Engineer: The target is a bacterial winged helix-turn-helix transcriptional regulator, possibly just one domain of it.
Its sequence is: MRTEEVFKALADPNRRKILKLLKQGSLAAGEIAKAFPITKGSLSHHFNVLKAADLIRPERRGQSIVYSLNTTVFEDVAALFMDLFQAEEKKGGINEAPQEEPARDSADGRRVRRRGGDGP
The starting minibinder, 67 residues long, is: RNELLEALLKNFDDPSEAAGVLATFKDIFRDIKTDPEAEKAIAAFDKLIEEFAKNGDPEEVFRRLLQ
Where does it sit?

Analyst: On a mostly helical site. The target offers a hydrophobic surface including Phe7, Leu10, Phe74, Phe81, Met82, Leu84 and Phe85, along with charged residues such as Glu4, Arg16, Lys23 and Glu75. All structures and binding effects here come from computation, not measurement.

Engineer: Each variant is compared with the incumbent, the best design so far. What does the binder swap Phe29→Tyr do?

Analyst: Predicted binding is essentially unchanged, so the starting design stays. Either ring lies in the binder's second helix against the target's Glu75 and Ala78, and the added hydroxyl finds no new partner.

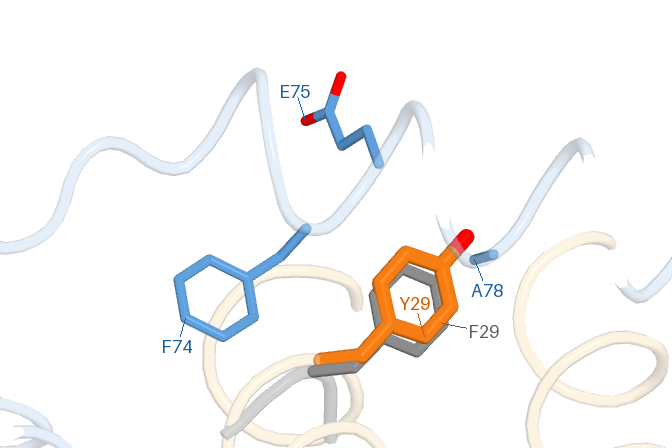
Phe29→Tyr near the target's Phe74, Glu75 and Ala78, with the old side chain gray, the new one orange and target residues blue. Only one of the repeated predictions is pictured each time, with dashes for its possible hydrogen bonds; the text follows the consensus of the predictions, so the two can differ.

Engineer: And Leu8→Phe + Phe12→Ile + Phe25→Leu + Asp31→Ala?

Analyst: A predicted gain, making this the incumbent. Phe8 and Ile12 keep their predecessors' contacts with the target's Phe7. Leu25, in the second helix, gives up the target's Val6 and Phe7 but retains Leu10, Phe74 and Val77, while Ala31 loses a salt bridge to the target's Lys23. The hydrophobic side chains may fit together better, but no single swap can be credited.

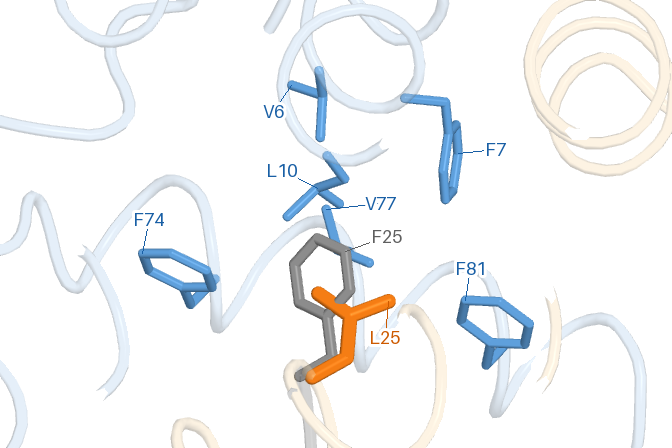
Phe25→Leu among the target's Val6, Phe7, Leu10, Phe74, Val77 and Phe81.

Engineer: What about Phe8→Tyr, in the first helix?

Analyst: That variant is expected to be a weaker binder and is dropped. The ring still meets the target's Phe7, so the contacts offer little explanation. A hydroxyl may be costly in such nonpolar surroundings.

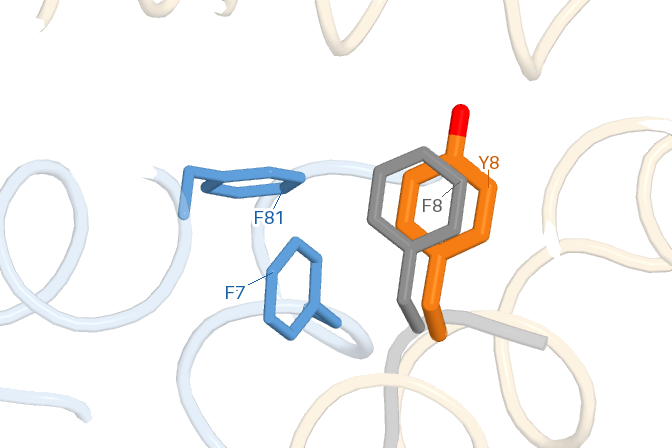
Phe8→Tyr beside the target's Phe7 and Phe81.

Engineer: How does Ile32→His fare?

Analyst: Predicted binding holds about level, and Ile32 stays. Both side chains touch the target's Thr71 from the end of the second helix, suggesting that this spot can accept a more polar residue.

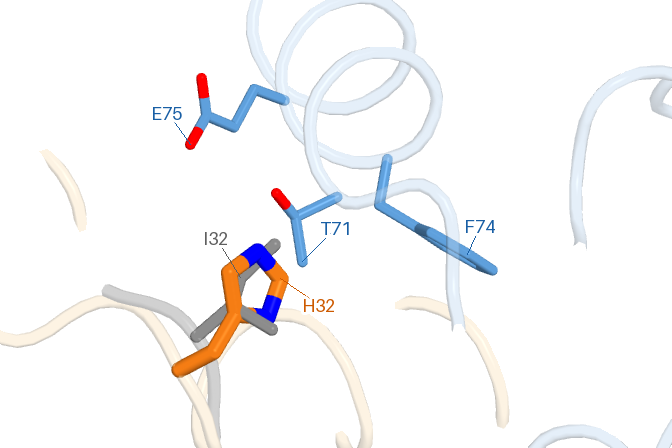
Ile32→His near the target's Thr71, Phe74 and Glu75.

Engineer: Take Lys10→Leu + Glu17→Arg + Phe45→Tyr + Leu65→Gln.

Analyst: There is no clear predicted change, so none is kept. Leu10 and Arg17 forfeit salt bridges to the target's Glu4 and Arg16. Meanwhile Arg17 reaches the target's Ala11, Tyr45 adds its Ala78 and Gln65 meets its Phe85. Losses and gains may cancel.

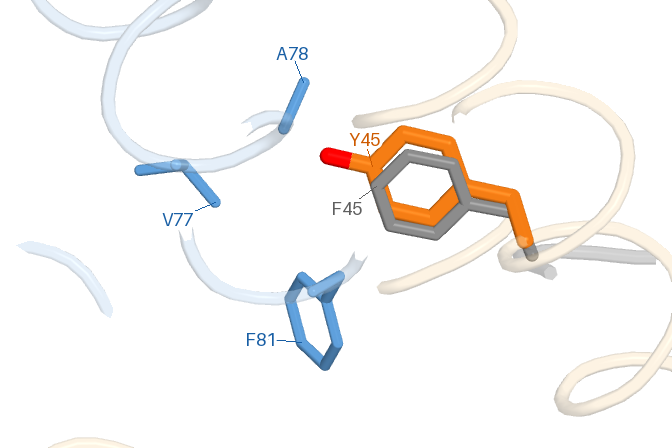
Phe45→Tyr near the target's Val77, Ala78 and Phe81.

Engineer: What happens with Ala44→Leu, in the third helix?

Analyst: Predicted binding is greatly improved, and this becomes the incumbent. Alanine reaches only the target's Phe85, whereas leucine spans Phe81, Met82 and Phe85. It probably fills space that a methyl group leaves empty, burying more hydrophobic surface. The binder's Phe8 also picks up the target's Phe81.

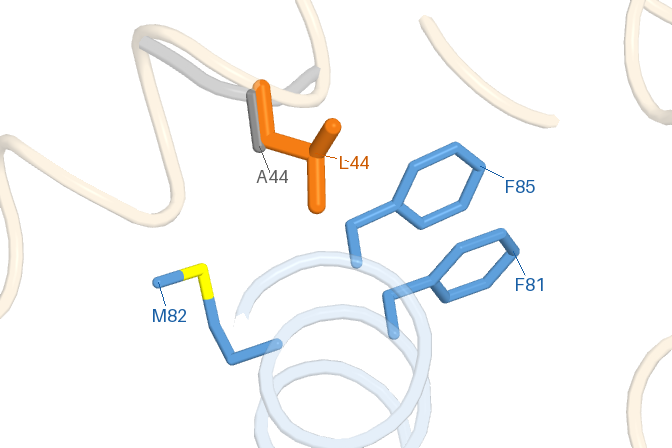
Ala44→Leu with the target's Phe81, Met82 and Phe85.

Engineer: And Asn2→Leu, just before the first helix?

Analyst: A predicted loss, so Asn2 remains. Asparagine rests against the target's Leu84, but leucine finds no lasting partner despite being more hydrophobic. Small polar residues often cap the start of a helix, which might matter here.

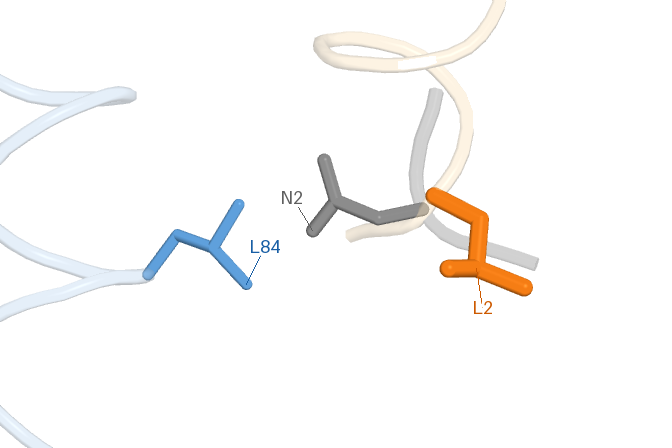
Asn2→Leu near the target's Leu84.

Engineer: What of Asn2→Trp + Glu3→Gln + Ala41→Glu + Phe45→Arg?

Analyst: This is expected to be a much weaker binder and is discarded. The binder shifts position, with Trp2 and Gln3 making no consistent contact. Arg45 leaves the target's Ala78 and Phe81 for Phe85, and Glu41 lies against its Met82 and Phe85. Charges on that hydrophobic patch are a plausible cause, though the swaps are not separated.

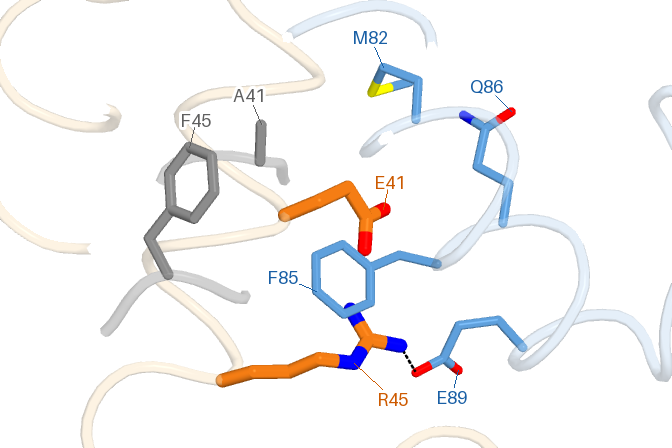
Ala41→Glu + Phe45→Arg near the target's Met82, Phe85, Gln86 and Glu89, with the old binder laid onto the new pose.

Engineer: How about Leu4→Ile?

Analyst: Predicted binding is reduced, and the incumbent stands. From the first helix, leucine touches the target's Phe7, Leu80, Phe81 and Leu84, and isoleucine trades Leu84 for Thr3. The binder's Asp27 also loses its salt bridge to the target's Lys23. Isoleucine branches closer to the backbone, so shape seems to matter alongside hydrophobicity.

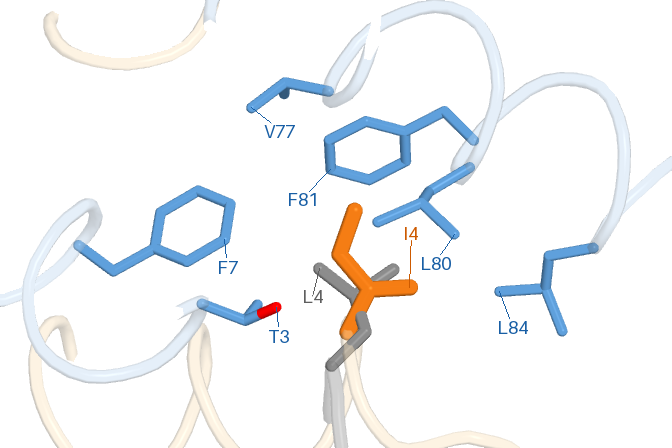
Leu4→Ile among the target's Thr3, Phe7, Val77, Leu80, Phe81 and Leu84.

Engineer: And Leu66→Met, in the fourth helix?

Analyst: It brings a predicted loss and is set aside. Methionine keeps the target's Leu84 and Phe85 but lets go of Glu88. Its flexible chain may settle less snugly than leucine does.

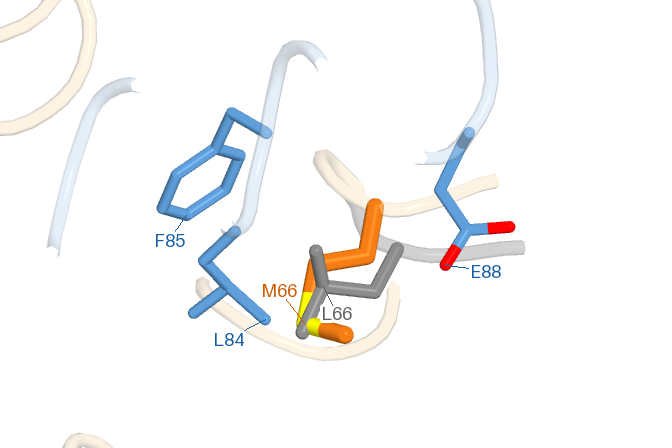
Leu66→Met beside the target's Leu84, Phe85 and Glu88.

Engineer: Consider Leu4→Glu + Gly20→Asp + Ile32→Asn + Leu48→Val.

Analyst: Predicted binding is sharply reduced, so nothing carries forward. Glu4 on the binder loses the target's Phe7, Phe81 and Leu84, and the shorter Val48 also loses Phe81. Asn32 keeps the target's Thr71, and Asp20 forms salt bridges with its Arg16 and Lys20. Those charge pairs apparently cannot make up for the lost hydrophobic contact.

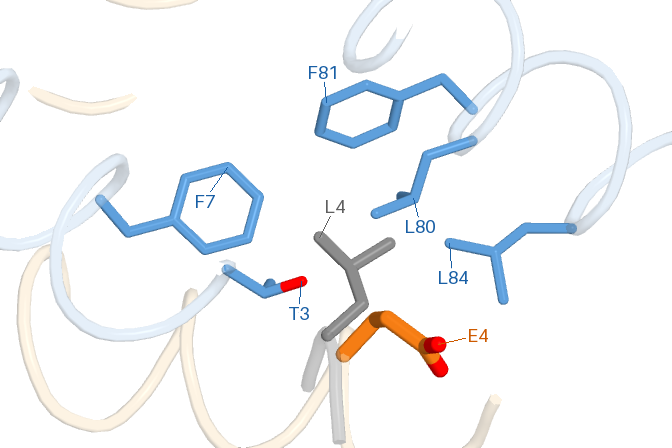
Leu4→Glu among the target's Thr3, Phe7, Leu80, Phe81 and Leu84.

Engineer: What does Gly20→Thr + Ile32→Arg + Lys40→Glu give?

Analyst: A variant expected to be a weaker binder, leaving the incumbent in place. Thr20 sits against the target's Arg16, Arg32 forms a salt bridge with its Glu75, and Glu40 hydrogen-bonds to its Gln86. However, the binder's Asp27 parts from the target's Lys23. Exposed polar pairs compete with water and may add little, but the cause is unclear.

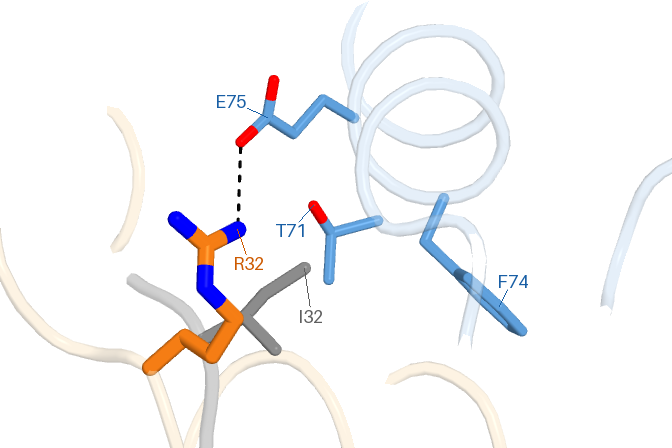
Ile32→Arg near the target's Thr71, Phe74 and Glu75.

Engineer: And Ile28→Phe + Phe29→Lys + Leu48→Tyr?

Analyst: A large predicted loss, and all are dropped. Phe28 extends to the target's Lys23 and Leu69, but Lys29 loses its Glu75 despite the opposite charge, and Tyr48 loses its Phe81. The altered shapes may disturb the overall fit, since the binder's Asn2, Ile12 and Val21 also shed contacts.

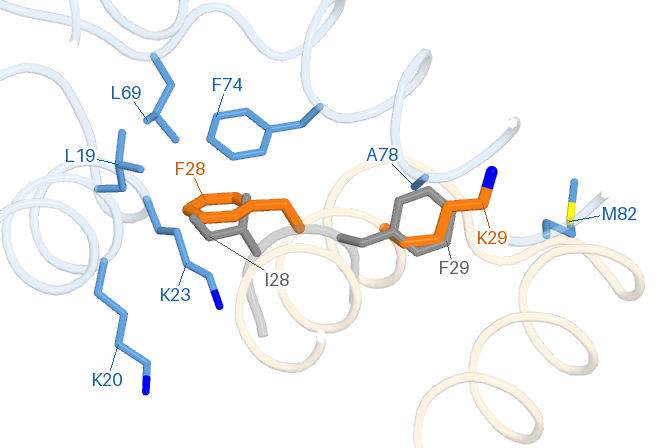
Ile28→Phe + Phe29→Lys near the target's Leu19, Lys20, Lys23, Leu69, Phe74, Ala78 and Met82.

Engineer: What about Glu3→Leu + Phe8→Leu + Leu22→Lys?

Analyst: This variant is expected to be a far weaker binder and is not kept. Its placement on the target is too uncertain to read new contacts. In the incumbent, Phe8 and Leu22 both touch the target's Phe81, so a charge at position 22 is a suspect. Leu8 alone is a less convincing explanation, because the starting design has it too.

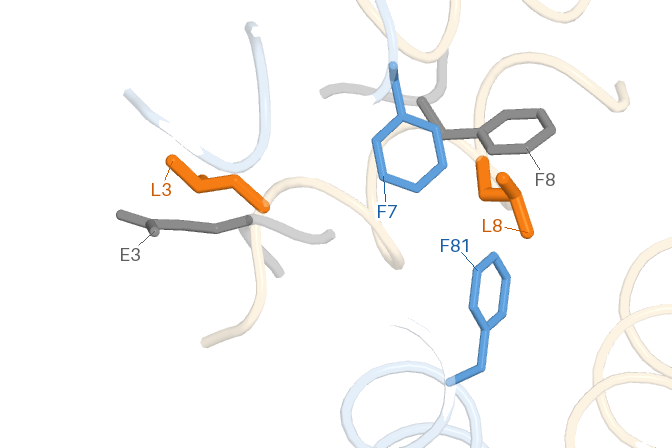
Phe8→Leu + Glu3→Leu near the target's Phe7 and Phe81, with the variant laid onto the earlier design's pose.

Engineer: How does Phe62→Gly turn out?

Analyst: Predicted binding is heavily reduced, so Phe62 stays. Its ring reaches from the fourth helix to the target's Phe81 and Phe85, contacts that glycine cannot make. The binder's Phe8 loses that same Phe81. Removing the ring probably leaves a cavity, and glycine may also loosen the helix.

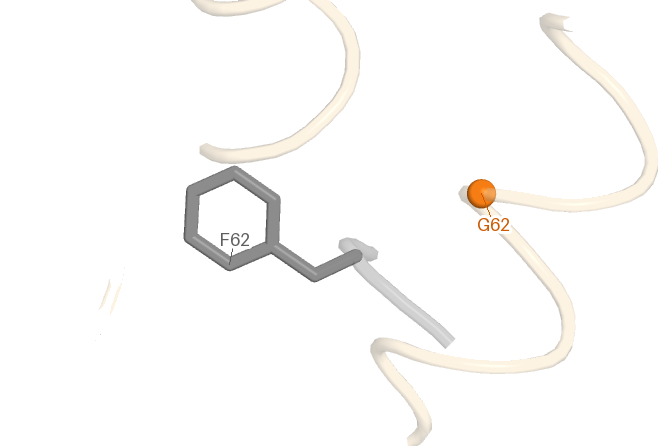
Phe62→Gly, with the old binder laid onto the new pose and no target residue close enough to draw.

Engineer: And Lys33→Arg + Ala41→Val + Phe45→Tyr?

Analyst: This is expected to be a stronger binder and takes over as incumbent. Arg33, in a loop, turns a simple contact with the target's Glu75 into a salt bridge. In the third helix, Val41 adds the target's Ala78 to Met82, while Tyr45 keeps Ala78 and Phe81. Fuller packing and the charge pair may both help, but their shares are unknown.

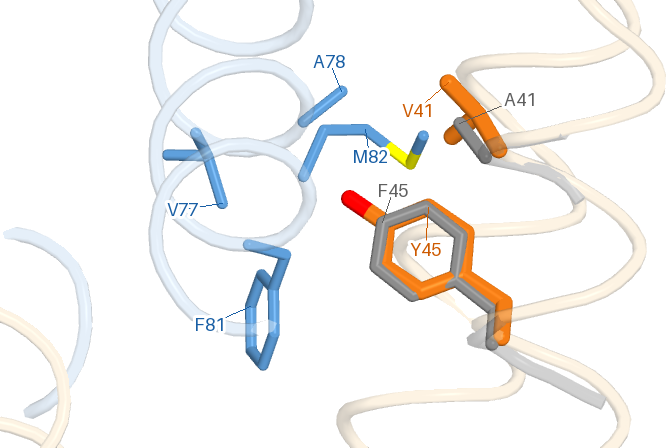
Phe45→Tyr + Ala41→Val near the target's Val77, Ala78, Phe81 and Met82.

Engineer: What follows from Arg1→Pro + Asn2→Ser + Leu22→Phe + Leu65→Met?

Analyst: Predicted binding is about the same, so the incumbent holds. Position 1 stays clear of the target. Ser2, Phe22 and Met65 preserve contacts with the target's Leu84, Phe81 and Phe85, respectively, perhaps because each retains its predecessor's polar or hydrophobic character.

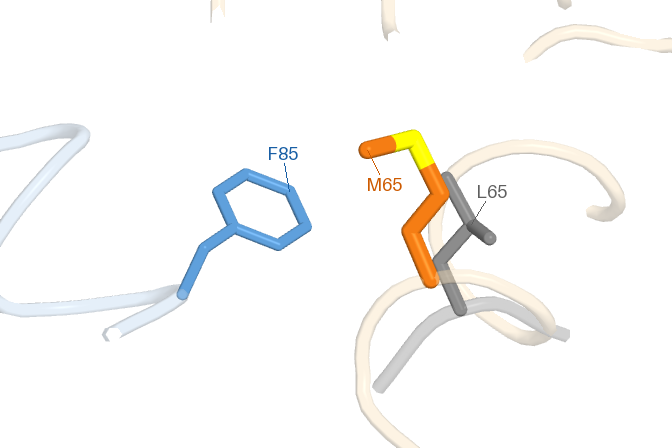
Leu65→Met beside the target's Phe85.

Engineer: And Leu44→Met?

Analyst: A predicted loss, so leucine is retained. Methionine touches the same Phe81, Met82 and Phe85 on the target, though the binder's Val41 slips off the target's Ala78. Leucine's compact branching may fill this space better than either a flexible chain or a small alanine.

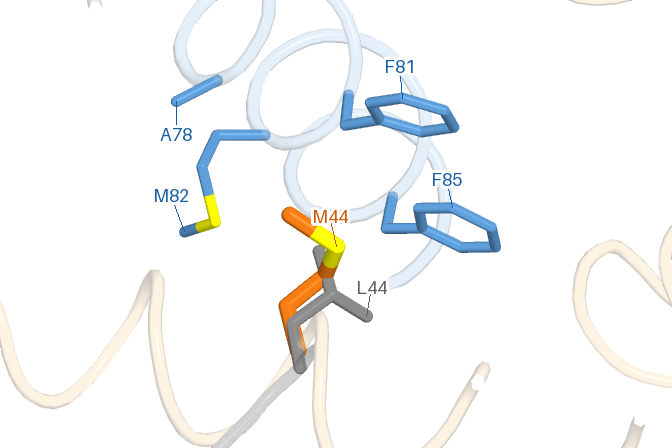
Leu44→Met near the target's Ala78, Phe81, Met82 and Phe85.

Engineer: Which design is best overall?

Analyst: The one carrying Leu8→Phe + Phe12→Ile + Phe25→Leu + Asp31→Ala + Lys33→Arg + Ala41→Val + Ala44→Leu + Phe45→Tyr. It is expected to be a much stronger binder than the start, and its interface is modelled with confidence.
Its sequence is: RNELLEAFLKNIDDPSEAAGVLATLKDIFRAIRTDPEAEKVIALYDKLIEEFAKNGDPEEVFRRLLQ

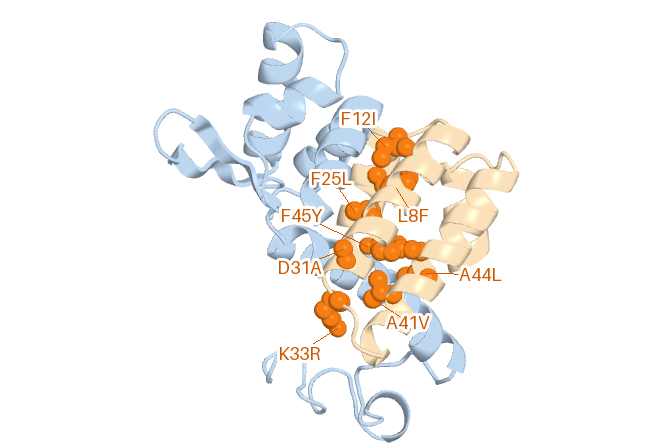
The final complex, with the target pale blue, the binder pale orange and side chains that differ from the start as orange spheres.

Engineer: So what does this target want from a binder?

Analyst: The predictions favor closely fitted hydrophobic side chains around the target's Phe7, Phe81, Met82, Leu84 and Phe85. On the binder, single swaps support leucine at 4, 44 and 66 and phenylalanine at 8 and 62, with Leu44 giving the clearest predicted gain. Grouped swaps suggest nonpolar residues at 22 and 41, leucine at 48, an aromatic ring at 45 and a small polar residue at 2. The binder's Leu25 and Ile28 cover the target's Phe74, and its Arg33 pairs with the target's Glu75, though none is tested alone.

The predictions disfavor charges on the hydrophobic patch, removing the ring at 62, adding a hydroxyl at 8, and replacing the key leucines even with isoleucine or methionine. Extra salt bridges do not appear to compensate for poor packing.